# A helical minibinder against ribosomal protein uS9

The surface covered by this binder lay on bacterial uS9, a protein of the small ribosomal subunit. It took in a loop and helix near the target's N-terminus, a lysine- and leucine-rich stretch in the middle of the chain, and a later helix bearing both acidic and basic side chains. The binder, a 94-residue miniprotein, met it with its first two helices.

Target sequence: MEELKTESINLEPIEKNYLEGIGRRKTAVARVRIYKNRSQEPFNIYINDVYYKNYFKSIELVKIVDAPLRKLKLQNLLRVTVKVKGGGFRGQAEATRLGLARAIVKLIPEAKTRLKRSGFLTRDPRVVERKKYGKKKARKSPQWHKR

Starting binder: NPSERRVRQVKEQLKSFLEVLARAEENGEENDEEDIGDALDVYAGIFAKMSIDMLKKILEFLKEQKPKYPPAVQEVIDKLIRSVERQIAEKERQ

Predicted complex (target, then binder):
Amino acid sequence: MEELKTESINLEPIEKNYLEGIGRRKTAVARVRIYKNRSQEPFNIYINDVYYKNYFKSIELVKIVDAPLRKLKLQNLLRVTVKVKGGGFRGQAEATRLGLARAIVKLIPEAKTRLKRSGFLTRDPRVVERKKYGKKKARKSPQWHKR
Amino acid sequence: NPSERRVRQVKEQLKSFLEVLARAEENGEENDEEDIGDALDVYAGIFAKMSIDMLKKILEFLKEQKPKYPPAVQEVIDKLIRSVERQIAEKERQ
């Protein structure tokens, strides 16, 4: 018991170990689980037990869903399963992208900044507009950037 | 052993990353330079949290892997090697 706490820095993805991220967009809710990909096939992604390119029939939606894997070149490393409900297909794809990005951050905390900068960690793509009204968070940096 | 497990995880991630790049080269596809740069920055963050002993193991792994890949991927491996070497030098500085 105690060894698990001191040594389990990362859940090694095996069949029964996964990391989970929840994403929401409008009325869509996606529960995303990532595992180690044990197959030779990249983009091992299943939505409601259907291969994601068959579930999301638009190339645009497919690109939304797999964007976090492409951005970090994780498509060979991770197998992804998603249970999604509610909303239309675009809302489901965006909810899935958010849930996937959140799960990836649990696996690779160092990826958070890049995923956030890409917009994959925001519920509403119009968050930029809200930051414009907002507050501050805007932040620090908009002006950027000095990198 | 947590240190060895972490090293194995990072090696596995690196190998998976390099294989993605190599597959794109094999298919005649260009790898997106911005995405490669973003991934390299993630690895730099990972390397910054590793001990000198762990980094030396990663360095040895990268040097061993380099000749197995096409020249375009070898350029990325060289960037990873330089990133690891910078971290080792920084940690040995004091």

All structures and binding effects described here came from computer prediction, with no laboratory measurement behind them. Each mutant was built on, and compared with, the best design up to that point, called the parent.

## Contacts and free positions on helix 1

The first mutant was V20A. The binder's Val20, on helix 1, packed against the target's Lys73, Gln75 and Asn76. Under V20A, the interface was predicted to become much weaker, and the starting design remained the parent. The mutant had no reliable bound arrangement, so its contacts could not be read. Alanine lacks valine's two branching methyl groups, and it was probably too small to fill the space against this target loop.

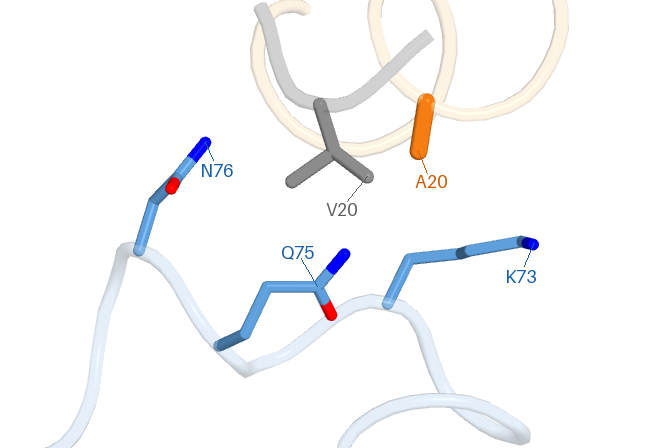
V20A beside the target's Lys73, Gln75 and Asn76, with the old side chain in gray, the new one in orange and target residues in blue. Dashes in these pictures mark polar contacts in a single prediction; the text counts only contacts that most of the models share.

Q9F/E26A changed the binder's Gln9 and Glu26, two helix 1 residues with no consistent contact with the target. The computed interaction benefited, and this mutant became the parent. The new Phe9 packed against the target's Leu107, while Ala26 still made no lasting contact. The binder's Glu12 also came near the like-charged Glu15 of the target. An aromatic ring covering a leucine was a plausible source of the gain, although the two substitutions were never tested apart.

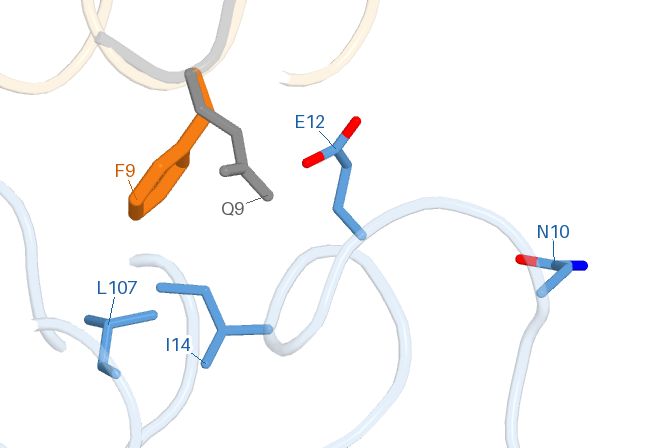
Q9F with the target's Asn10, Glu12, Ile14 and Leu107.

## Charged contacts on both helices

D35S/G45A altered helix 2. The binder's Asp35 packed on the target's Lys71 and formed a salt bridge with it, and Gly45 only grazed the target's Glu110. With this pair adopted, the binder was predicted to hold the target more tightly, and both substitutions were carried forward. Ser35 still lay against Lys71, without the salt bridge, and Ala45 now packed on Glu110. Alanine adds a methyl group and favors a helix more than glycine does, while serine relieves a very acidic stretch of the binder. Either effect could have contributed.

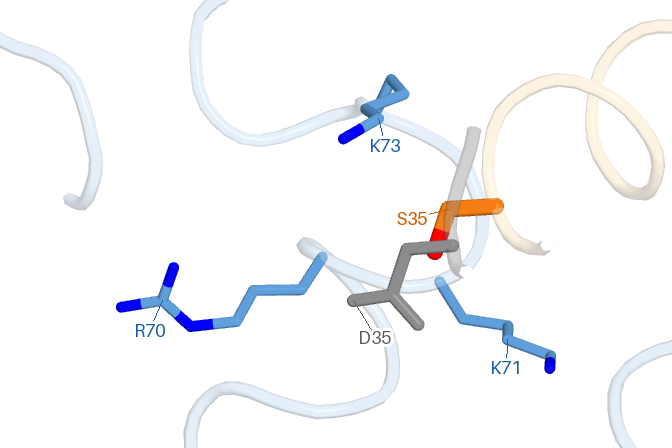
D35S with the target's Arg70, Lys71 and Lys73.

E12Q/I46R touched both helices. The binder's Glu12 formed a salt bridge with the target's Lys36, and Ile46 packed against the target's Glu110. Swapping in this pair left a far weaker binder in the prediction, and the parent was kept. No trustworthy complex emerged for the mutant. Glutamine cannot form a salt bridge, and arginine put a long, charged side chain where a compact hydrophobic one had been, so either substitution might have been responsible.

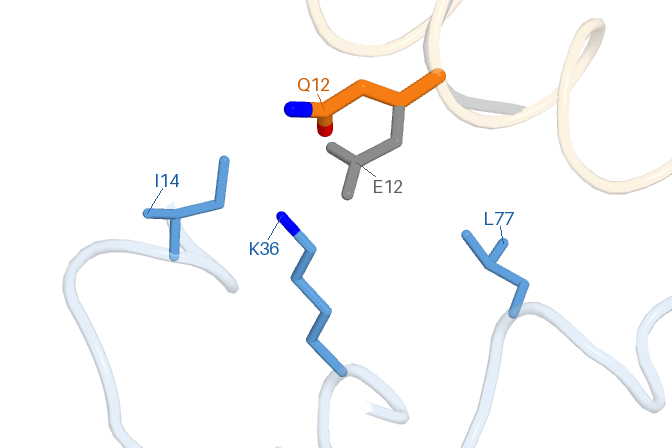
E12Q, laid onto the parent's pose, with the target's Ile14, Lys36 and Leu77.

In F17L/D38Q, the binder's Phe17 had rested on the target's Lys73, and Asp38 had made packing contacts and salt bridges with the target's Lys71 and Arg114. The modelled interface became much weaker, and the pair was dropped. Leu17 still touched Lys73. Gln38 hydrogen-bonded to Lys71 and packed on Arg114, but the salt bridges were gone, as was one from the binder's Glu34 to Lys71. Removing a negative charge from between basic side chains was a likely cost, though the loss of the aromatic ring may have mattered too.

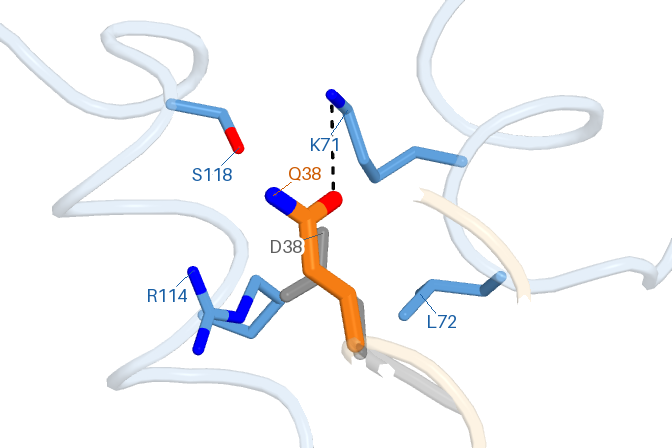
D38Q with the target's Lys71, Leu72, Arg114 and Ser118.

## The middle of helix 1

S16Q replaced the binder's Ser16, which packed on the target's Leu77 and hydrogen-bonded to its backbone. The predicted interaction was essentially unaffected, and the parent stayed. Gln16 packed on the target's Asn76 and Leu77 but lacked the backbone hydrogen bond, and the salt bridge from the binder's Glu12 to the target's Lys36 also disappeared. The wider packing of the longer side chain may have offset those losses.

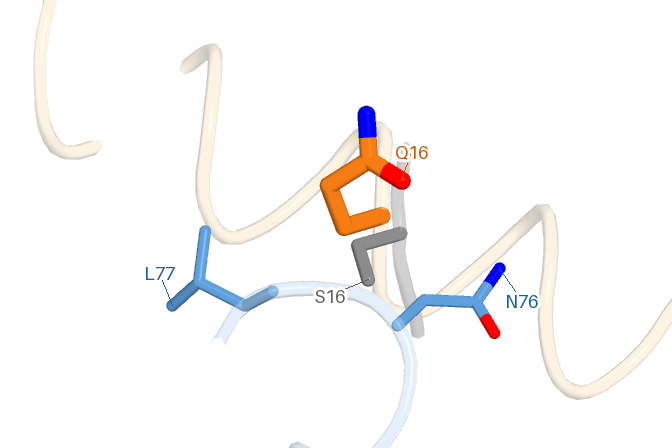
S16Q with the target's Asn76 and Leu77.

Q13Y acted one turn earlier, where the binder's Gln13 packed against the target's Ile108. Once tyrosine was in place, the binder was expected to bind more tightly, and this mutant became the parent. Tyr13 packed on the target's Ile9, Leu74 and Ile108 and hydrogen-bonded to the backbone of Leu72. Tyrosine seemed well suited here, with a ring for the aliphatic side chains and a hydroxyl for the backbone. Neighboring contacts changed as well. The binder's Phe9 moved from the target's Leu107 to Ile9, and its Arg8 gained a salt bridge with the target's Glu15. The binder's Arg6 traded a salt bridge with the target's Glu110 for packing on Ser8.

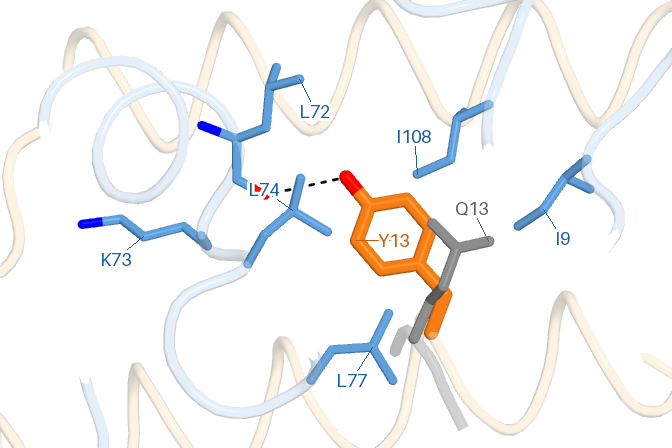
Q13Y with the target's Ile9, Leu72, Lys73, Leu74, Leu77 and Ile108.

## Helix 2 and the ends of the helix 1 contact

D38Q/A45V combined substitutions at the binder's Asp38, salt-bridged to the target's Lys71 and Arg114, and Ala45, which packed on the target's Glu110. Swapping them in gave a much weaker predicted binder, and neither was kept. Gln38 again made a hydrogen bond to Lys71 in place of the salt bridges, and Val45 stayed against Glu110. The binder shifted on the target, and its Arg6, Arg8 and Phe9 lost their newly acquired contacts with the target's Ser8, Glu15 and Ile9. The missing charge was again a suspect, but the bulkier valine could also have pushed the helix out of place.

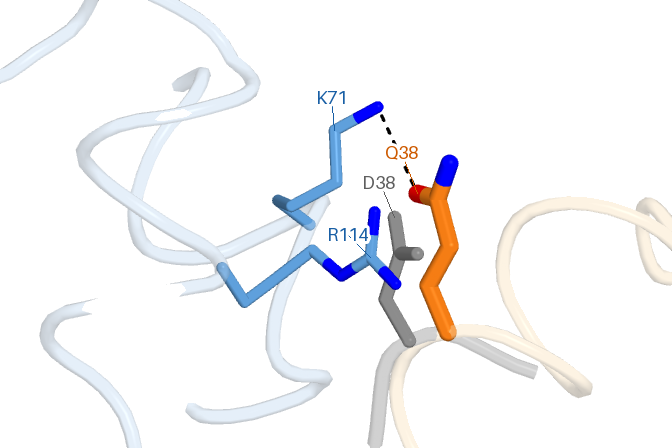
D38Q with the target's Lys71 and Arg114.

R8A/V20A shortened two helix 1 side chains. The binder's Arg8 formed a salt bridge with the target's Glu15, and Val20 packed on the target's Lys73, Gln75 and Asn76. Under these substitutions, the computed interface weakened greatly, so the parent was retained. Ala8 had no consistent partner, and Ala20 only brushed Gln75 and Asn76. The binder's Phe9 also left the target's Asn10 and gained contacts with Leu107 and Ile108. Because V20A had been very costly alone in the starting design, it may have been enough to explain this result, leaving the value of Arg8 uncertain.

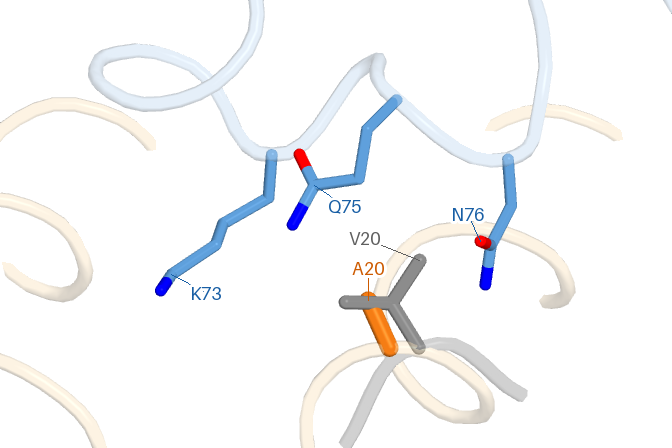
V20A with the target's Lys73, Gln75 and Asn76.

D38E lengthened the binder's Asp38, the partner of the target's Lys71 and Arg114, by one methylene group. The modelled interaction was about the same, and the parent was unchanged. Glu38 kept the salt bridge with Arg114 and packed on Lys71 without bridging to it. Set beside the two mutants containing Gln38, which is similar in size but neutral, this suggested that charge mattered more than length. Both of those mutants, however, had carried a second substitution.

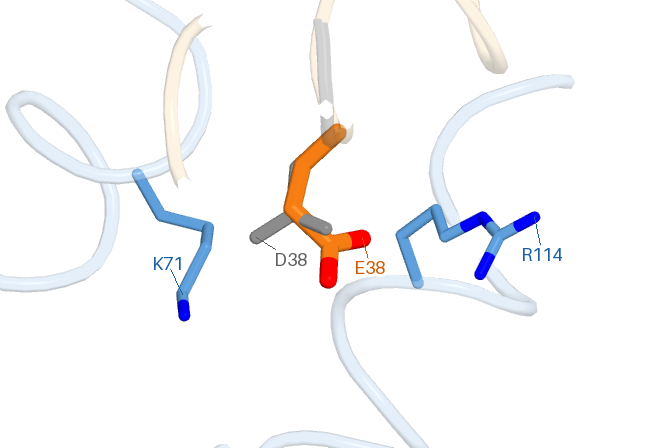
D38E with the target's Lys71 and Arg114.

R6L/S35D changed the binder's Arg6, which packed on the target's Ser8, and returned position 35 to aspartate. In this parent, Ser35 packed on the target's Lys71 and hydrogen-bonded to Lys73. With the pair adopted, the binder was predicted to bind far more loosely, and the mutant was discarded. Leu6 packed on the target's Ile9, and Asp35 recovered its salt bridge with Lys71 but made no hydrogen bond to Lys73. The binder's Phe9 moved off the target's Asn10 and Glu12 toward Leu77, Leu107 and Ile108. Both comparisons involving position 35 favored the design with serine, though neither isolated it. An added salt bridge evidently did not guarantee a better prediction.

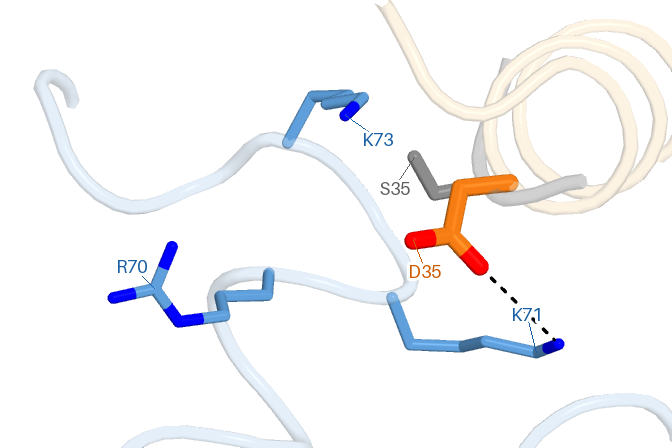
S35D with the target's Arg70, Lys71 and Lys73.

## Helix 1 beside the Lys73 loop and Glu15

F17Y added a hydroxyl to the binder's Phe17, whose ring lay on the target's Lys73. The substitution left a weaker binder in the prediction and was not kept. Tyr17 still packed on Lys73, but on helix 2 the binder's Ser35 lost its packing on the target's Lys71, and Ala39 lost contact with the target's Leu72. The hydroxyl may have needed room that was unavailable, disturbing the fit of the neighboring helix.

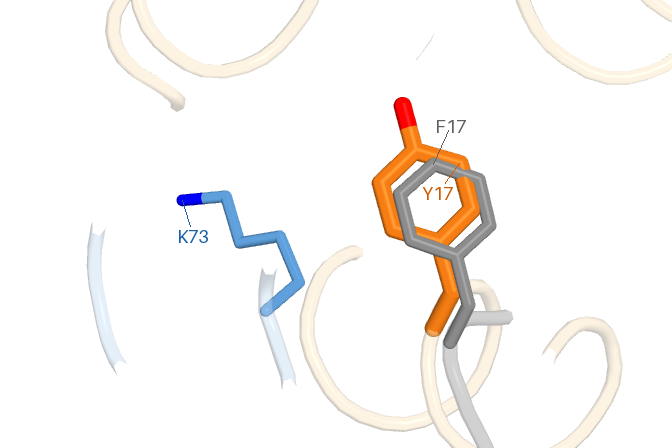
F17Y with the target's Lys73.

V20T exchanged a methyl group for a hydroxyl on the binder's Val20, which sat against the target's Lys73, Gln75 and Asn76. The predicted interface became neither appreciably stronger nor weaker, and the parent stayed. Thr20 packed on Lys73 and Gln75 and hydrogen-bonded to Asn76, and the binder's Leu21 came to pack on Lys73. Threonine shares valine's branched shape, so the contrast with alanine suggested that filling this space mattered more than being strictly nonpolar.

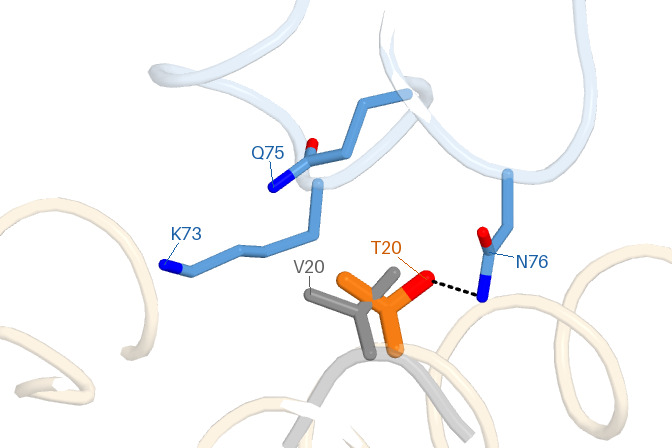
V20T with the target's Lys73, Gln75 and Asn76.

E19Q/V20G changed the binder's Glu19, in marginal contact with the target's Asn76, together with Val20 and its packing on the same loop. The computed interaction suffered badly, and the pair was rejected. Gln19 had no lasting contact, Gly20 scarcely reached Asn76, and the binder's Phe9 slid from the target's Ile9 and Asn10 to Leu77 and Leu107. Glycine leaves the space empty and tends to destabilize helices, which fitted the other results at position 20, although a contribution from E19Q could not be excluded.

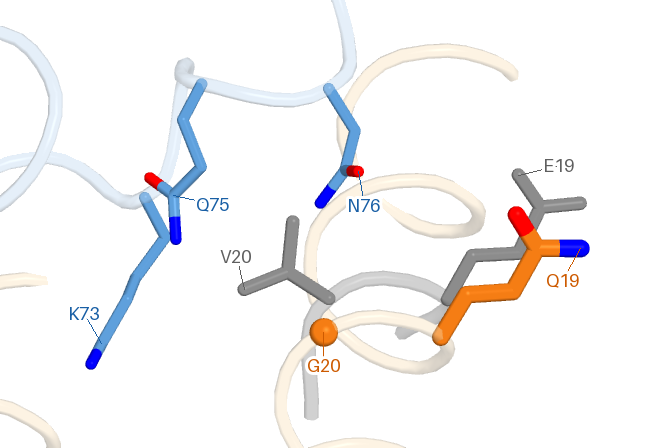
V20G and E19Q with the target's Lys73, Gln75 and Asn76.

R8K/L21W replaced the binder's Arg8, salt-bridged to the target's Glu15, and Leu21, which lightly touched the target's Lys73. Once these were adopted, predicted binding was much looser, and the parent was kept. Neither Lys8 nor Trp21 held a contact with the target. The binder's Arg6 lost the target's Ser8, and Phe9 again moved toward the target's Leu77, Leu107 and Ile108. Lysine kept the charge but perhaps lacked arginine's reach, and tryptophan may have been too bulky for its surroundings. The contacts did not settle which mattered.

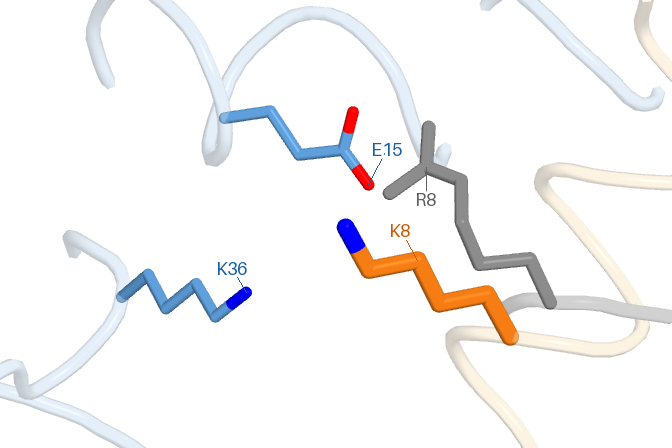
R8K with the target's Glu15 and Lys36.

## What the uS9 surface asked of a binder

The best design overall was the parent established by Q13Y, carrying Q9F/Q13Y/E26A/D35S/G45A. Its predicted binding was far better than that of the starting design, and its interface was modelled with confidence.

Best design: NPSERRVRFVKEYLKSFLEVLARAEANGEENDEESIGDALDVYAAIFAKMSIDMLKKILEFLKEQKPKYPPAVQEVIDKLIRSVERQIAEKERQ

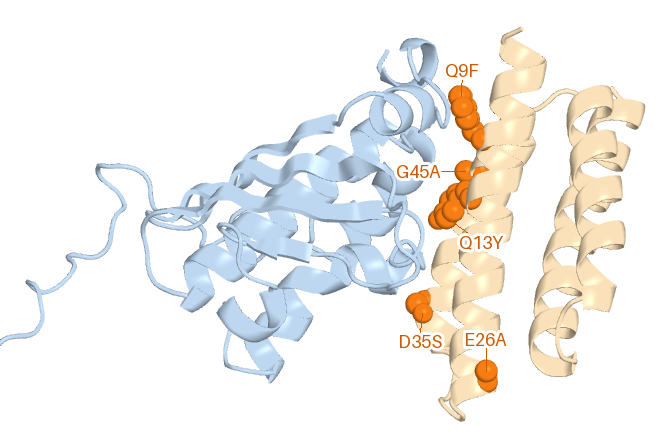
The whole final complex, with the target in pale blue, the binder in pale orange and the side chains that differ from the start as orange spheres.

On helix 1, the predictions favored tyrosine at binder position 13, packed among the target's Ile9, Leu74 and Ile108 and hydrogen-bonded to the backbone of Leu72. This was the only gain traced to a single substitution. They also favored phenylalanine at 17 against the target's Lys73, and a branched side chain, valine or threonine, at 20. Position 16 accepted serine or glutamine. Phe9, lying along the target's residues 9 to 12, belonged to the favored design, as did Arg8 and Glu12, paired with the target's Glu15 and Lys36, though none was tested alone.

On helix 2, the predictions favored an acid, aspartate or glutamate, at position 38, facing the target's Lys71 and Arg114. The best design paired this with small residues, serine at 35 and alanine at 45, and kept Ile46 against the target's Ile9 and Glu110.

The clearest things to avoid, by these predictions, were shrinking position 20 and adding a hydroxyl to the ring at 17. Mutants that neutralized position 38 or 12, replaced Arg6 or Arg8, or put larger residues at 21, 45 or 46 also fared poorly, but each of those changes came with a second substitution that may have shared the blame.